# Tuning a minibinder against a BLUF domain-containing protein

An arginine projects from a strand of the target, a BLUF domain-containing protein from Bacteroidota, between a valine and a pair of leucines. That strand and its neighbouring helices form the site for an 81-residue helical minibinder.

Target sequence: MGKLYHLVYSSKRAPHCSDEEIKKILASCKKNNPLENVTGILIHSDNRFIQYIEGDKNILKLYDKIKEDDRHYNVRLLGYRTIKNRIFPSWQMGFKNIEKLGFNTDISKEDIVIFNNMINGDTPEQNIGISLLKRFFEKA

Starting binder: NMDEEFFRLAKEVLTPEQYELFLKKYEEQGEQFAAPAEFFMYWAGKNIFKEGGVTPEQAFEVMKKFYEKYGDEYFDYMLNR

Backbone model:
Amino acid sequence: MGKLYHLVYSSKRAPHCSDEEIKKILASCKKNNPLENVTGILIHSDNRFIQYIEGDKNILKLYDKIKEDDRHYNVRLLGYRTIKNRIFPSWQMGFKNIEKLGFNTDISKEDIVIFNNMINGDTPEQNIGISLLKRFFEKA
Amino acid sequence: NMDEEFFRLAKEVLTPEQYELFLKKYEEQGEQFAAPAEFFMYWAGKNIFKEGGVTPEQAFEVMKKFYEKYGDEYFDYMLNR
Repeated sequence: MGKLYHLVYSSKRAPHCSDEEIKKILASCKKNNPLENVTGILIHSDNRFIQYIEGDKNILKLYDKIKEDDRHYNVRLLGYRTIKNRIFPSWQMGFKNIEKLGFNTDISKEDIVIFNNMINGDTPEQNIGISLLKRFFEKA
Repeated sequence: NMDEEFFRLAKEVLTPEQYELFLKKYEEQGEQFAAPAEFFMYWAGKNIFKEGGVTPEQAFEVMKKFYEKYGDEYFDYMLNR
């Protein structure tokens, strides 16, 4: 059994990346992420992305493919390390428009509680990935 | 400055051979990245760890020490690029 990792990156949303392109990204994640055991959340605004990804060591190869996607630019790796447990074990990929209420994907009540605790609650130890997500939310 | 501190921390944690390989690769590829810490994470994550001897534990230690001192400044810089 390989080690579990998380990866966090930020990027700037390309001008041609419309809301329709966001829906295409979501569809691709729903199709592909289960095949690779990838979980996480993509947070987006009119001009920025931040994504938190969980999986095995191959998520760095996924990151290489993400860097090549022309729907964003200025892709910056913010964190990559081993973790003991997934934060989002049942999320193929959560999509959150930081400027709107709610989520773009179906989310269980249990997962909603996890997300709210992440954003609003006291986290016992520093998870660099979670800290970065919280900072991104605060700046929106 | 935070870049100088990153190099100091990397030199402290890595063996001389690992550190020299990191510097060589940073010189070759570092312009693609906003900071040496970003490149180090990427480089450390690739399969060259086996050849260079850098372990996940070494990489974590370098990044943890760096974040403890410069984490807020680094993240503000990276998010505003």

All structures and binding effects described here come from computational prediction, not from laboratory measurement. Each candidate is compared with the reference, the best design so far, and its mutation is carried forward only if it improves on that reference.

## 1. Y42K

What happens when a tyrosine in binder helix 3 becomes lysine?

Prediction: The effect is strongly negative. Y42 rests against target L60, Y63 and D64 and hydrogen-bonds to that aspartate. Lysine could in principle pair with the acid, but the candidate has no reliable binding pose, suggesting that the ring's packing matters.

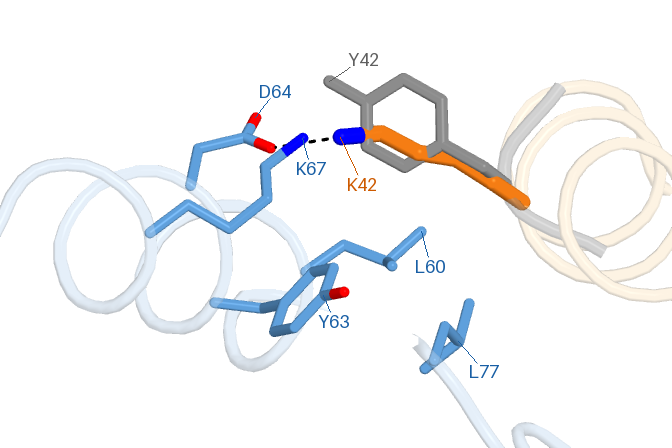
Y42K, with the old side chain gray, the new one orange, and target L60, Y63, D64, K67 and L77 blue. Each close-up shows one of several predicted models, with close polar atoms joined by dashes; the description keeps to bonds found in a majority of the models.

## 2. D72W

How does tryptophan fare in place of an aspartate in binder helix 4?

Prediction: Expected affinity is about the same. A salt bridge to target R135 gives way to packing against S131, L132 and R135. Binder F75 shifts from target I128 to L78 and F136, and binder L79 also reaches F136. Gains and losses may cancel.

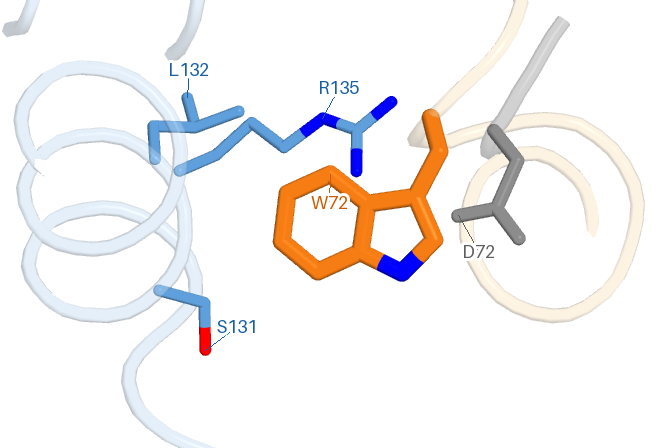
D72W beside target S131, L132 and R135.

## 3. Q32K

Does it matter if a glutamine in binder helix 2 becomes lysine?

Prediction: The effect is neutral. Q32 only grazes target R76, whereas K32 makes a backbone hydrogen bond to it. Elsewhere, binder D72 gains packing on target R135 and binder R81 loses its backbone bond to target K12, with no apparent net benefit.

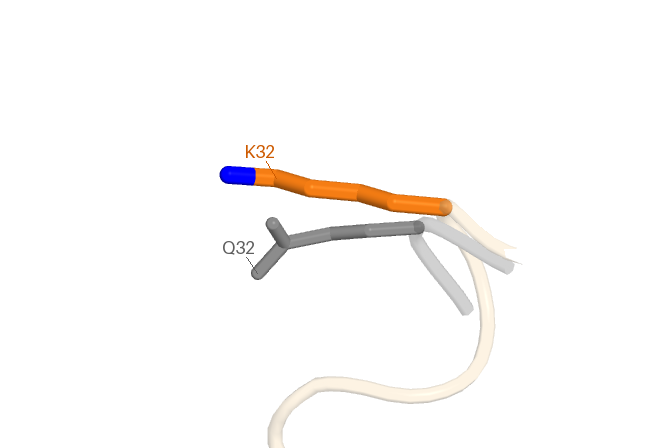
Q32K, with no target residue near enough to draw.

## 4. D72E

What if the acid at binder position 72 grows by one carbon?

Prediction: Modelled affinity is essentially unchanged. Glutamate loses the salt bridge and merely brushes target R135. As with tryptophan, this bridge looks dispensable, perhaps because binder D76 also pairs with that arginine.

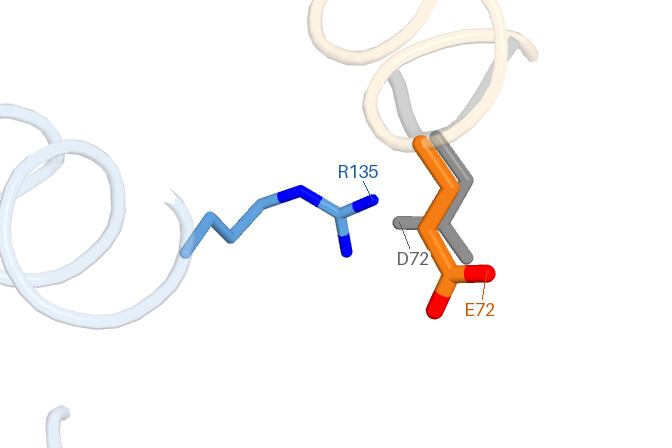
D72E next to target R135.

## 5. K46I

What follows from replacing a lysine in binder helix 3 with isoleucine?

Prediction: The mutation is expected to reduce affinity sharply. K46 lies against target L60 and forms a salt bridge with target D64. Short, branched isoleucine offers neither that reach nor the charge, which may be why the binder can no longer be placed with confidence.

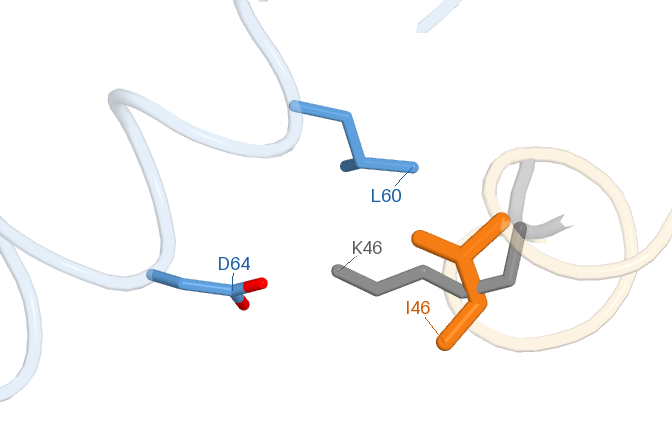
K46I laid onto the reference pose, with target L60 and D64.

## 6. E38D

How does shortening a glutamate in binder helix 3 play out?

Prediction: Computed affinity is far lower. E38 packs against target R76 and L77 and hydrogen-bonds to the L77 backbone. Aspartate keeps the charge but yields no dependable pose, so reaching that backbone probably takes glutamate's length.

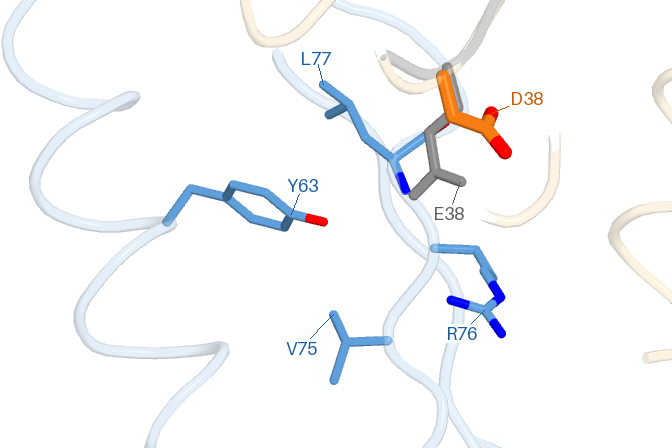
E38D overlaid on the reference pose, with target Y63, V75, R76 and L77.

## 7. A59L

What does leucine do in place of an alanine in binder helix 4?

Prediction: It is expected to hurt badly. A59 has no consistent contact with the target, yet the candidate's placement becomes uncertain. The contacts do not explain this; the larger side chain might crowd the binder's own fold or the interface.

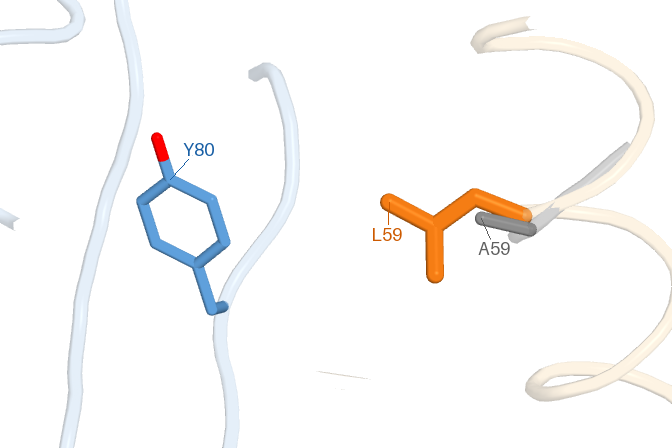
A59L superimposed on the reference pose, near target Y80.

## 8. M41S

How does serine compare with methionine in binder helix 3?

Prediction: Expected affinity is lower. M41 spans target L77, L78 and G79, while serine reaches only L77. Binder E57 also loses its salt bridge to target K3, although binder L79 picks up target F136. Reduced nonpolar coverage of the strand is a likely cause.

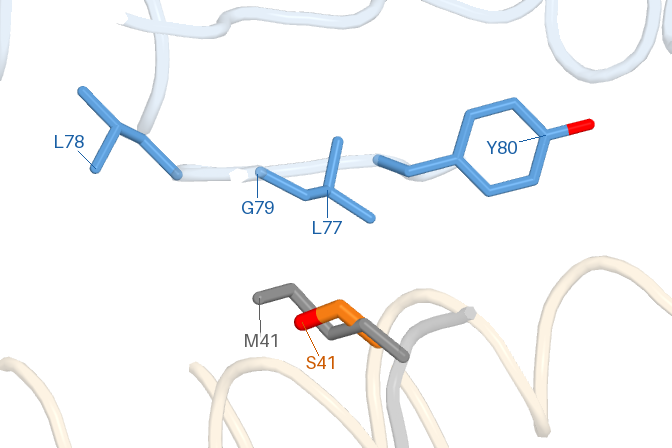
M41S along target L77, L78, G79 and Y80.

## 9. L79K

What if a leucine late in binder helix 4 becomes lysine?

Prediction: The effect is negative and large, and no trustworthy pose emerges. L79 only skims target S10, R48 and L78, so lost contacts explain little. A positive charge may be unwelcome so near R48.

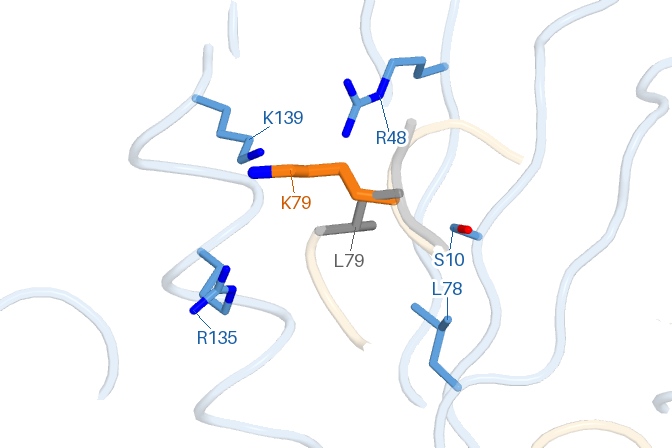
L79K laid onto the reference pose, with target S10, R48, L78, R135 and K139.

## 10. F75I

What comes of swapping a phenylalanine in binder helix 4 for isoleucine?

Prediction: Modelled affinity holds about level. F75 sits against target I128, L132 and R135. Isoleucine keeps L132 and R135 and trades I128 for target L78, suggesting that this patch accepts a hydrophobic side chain without a ring.

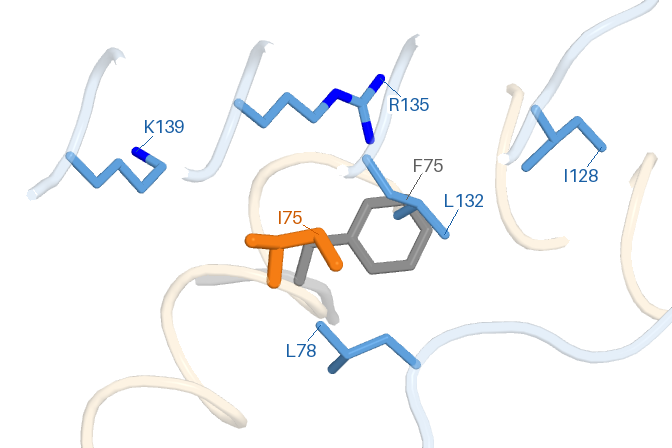
F75I among target L78, I128, L132, R135 and K139.

## 11. F75Q

And what about glutamine at the same binder position?

Prediction: This mutation is expected to reduce affinity. Glutamine still touches target L132 and R135 but loses I128. It adds a hydrogen bond to R135, and binder D72 gains packing there, yet these apparently cannot repay the cost of putting a polar amide on a greasy patch.

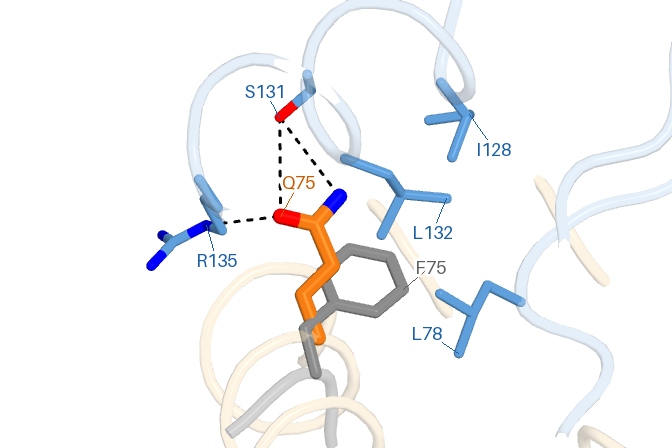
F75Q among target L78, I128, S131, L132 and R135.

## 12. R81Q

What happens when the arginine ending the binder's tail becomes glutamine?

Prediction: Computed affinity is higher, and R81Q is carried into the reference. Binder R81 holds a positive charge close to target R76. Neutral glutamine packs against R76 and keeps the backbone hydrogen bonds to target K12 and N74, so relief of repulsion is the likely benefit.

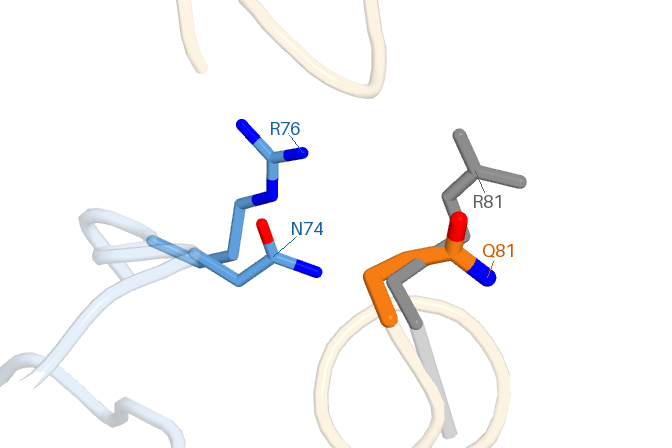
Binder R81Q beside target N74 and R76.

## 13. E38D

How does aspartate at binder position 38 fare with R81Q present?

Prediction: The effect is again strongly negative. Glutamate's contacts with target R76 and L77, including the backbone hydrogen bond, give way to an unresolved binding mode. The altered tail does not seem to relax the need for reach.

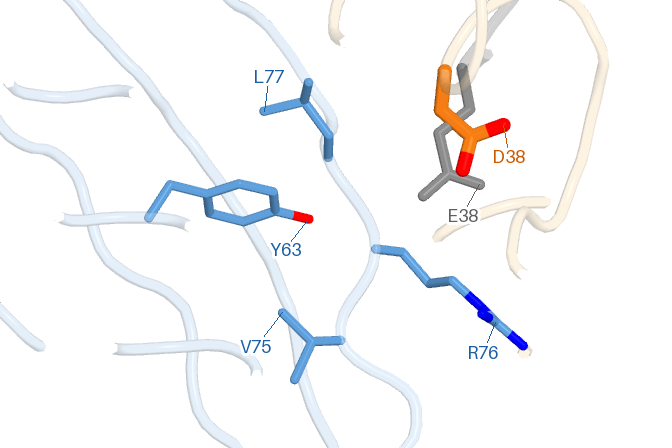
E38D with target Y63, V75, R76 and L77.

## 14. Y42R

What does arginine do in place of the binder's Y42?

Prediction: Expected affinity is much lower. Arginine forms a salt bridge with target D64, but gives up tyrosine's packing on L60 and Y63 and approaches the positive target K67. A new hydrogen bond from binder Y74 to the target L77 backbone does not rescue it. As with lysine, charge seems a poor substitute for the ring.

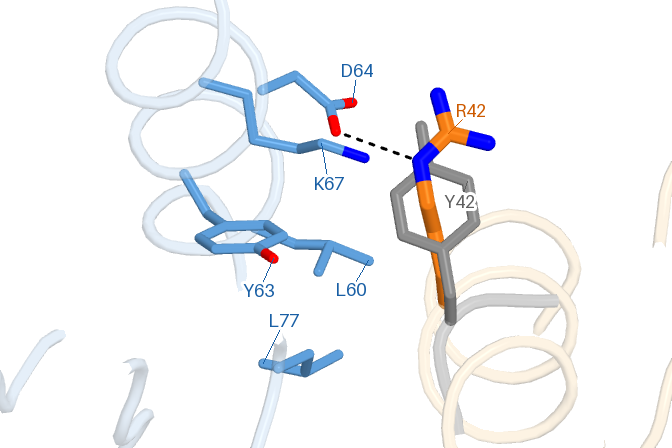
Y42R facing target L60, Y63, D64, K67 and L77.

## 15. F75K

How does the binder respond to lysine at position 75?

Prediction: The mutation is expected to hurt severely. In this reference F75 contacts target L132 and R135; with lysine, no convincing pose remains. A cation probably suits neither the leucine nor the arginine, extending the trend from isoleucine through glutamine.

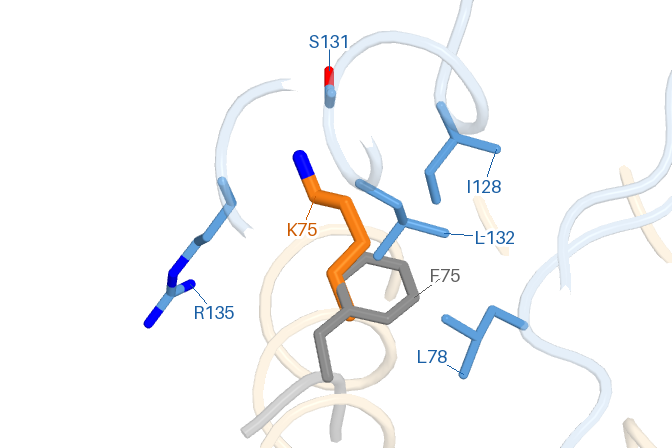
F75K among target L78, I128, S131, L132 and R135.

## 16. E38Y

What if tyrosine occupies binder position 38?

Prediction: Modelled affinity is far lower, and the binder's placement is uncertain. The bulky, uncharged ring presumably cannot reproduce glutamate's fit against target R76 and the L77 backbone. Together with aspartate, it points to a tight geometric requirement.

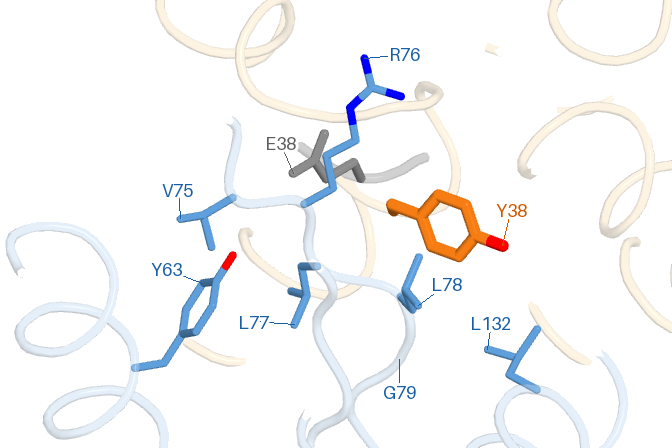
E38Y with target Y63, L132 and the stretch from V75 to G79.

## 17. F60N

What results when phenylalanine 60 in binder helix 4 becomes asparagine?

Prediction: The effect is positive, and F60N joins R81Q in the reference. F60 leans on target R81. Asparagine preserves that contact and adds a hydrogen bond to target T82, so a small amide seems better matched to this polar end of the strand.

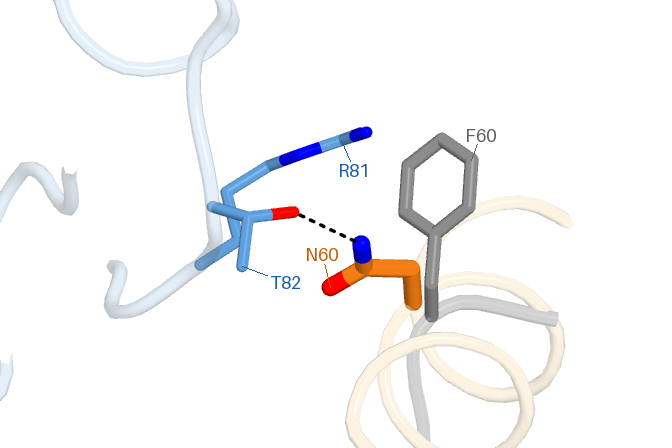
F60N beside target R81 and T82.

## 18. K64D

What does reversing the charge at position 64 of binder helix 4 do?

Prediction: It is expected to enhance affinity, so K64D enters the reference. The lysine hardly reaches target Q126, whereas aspartate forms a salt bridge with target R81. Binder Y74 also gains a hydrogen bond to the target L77 backbone. Charge pairing plausibly drives the gain, though both may contribute.

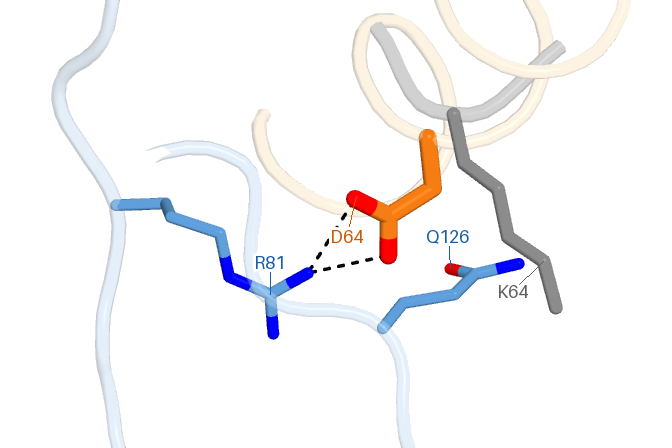
Binder K64D with target R81 and Q126.

## 19. F49E

How does glutamate compare with phenylalanine in the loop after binder helix 3?

Prediction: Expected affinity is about the same, and the reference keeps F49. The ring lies against target K57, while glutamate forms a salt bridge with it. These ways of engaging a lysine appear roughly equivalent here.

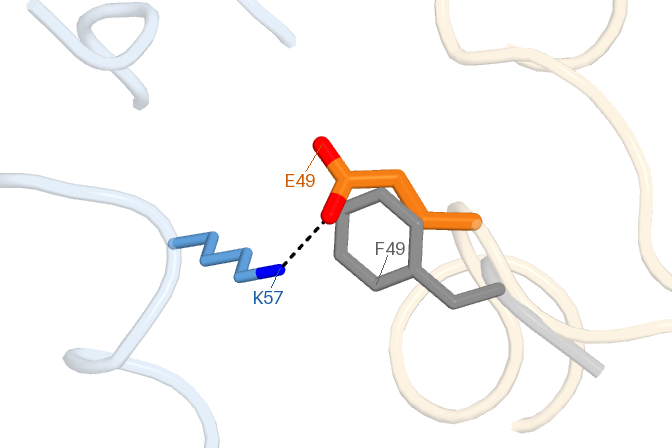
F49E next to target K57.

## What this target wants from a binder

The best design is candidate 18, carrying F60N/K64D/R81Q. Its predicted affinity is far higher than that of the starting binder, and its interface is modelled with confidence.

Final binder: NMDEEFFRLAKEVLTPEQYELFLKKYEEQGEQFAAPAEFFMYWAGKNIFKEGGVTPEQANEVMDKFYEKYGDEYFDYMLNQ

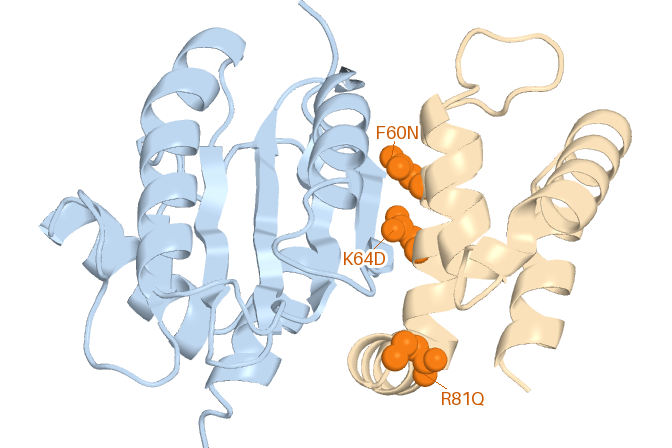
The final complex, with the target pale blue, the binder pale orange, and the F60N/K64D/R81Q side chains as orange spheres.

The predictions favor an interface anchored by binder helix 3. Position 38 calls for glutamate to reach the target L77 backbone, and position 41 for a long nonpolar side chain across the strand. Tyrosine at 42 and lysine at 46 each combine packing on target L60 with a polar bond to target D64. On binder helix 4, position 75 needs a hydrophobic residue, such as phenylalanine or isoleucine, against target L132.

Around that core, the predictions favor side chains suited to the target's arginines and their surroundings: asparagine at binder position 60 to bond with target T82, aspartate at 64 to pair with target R81, and neutral glutamine at the tail beside target R76. Binder positions 32, 49 and 72 tolerate the substitutions tried, a reminder that a new contact need not raise predicted affinity.

The binder changes to avoid, by these predictions, are positive charge at 42, 75, 79 or 81, a shorter or bulkier residue at 38, serine at 41, isoleucine at 46, a polar amide at 75, and added bulk at 59.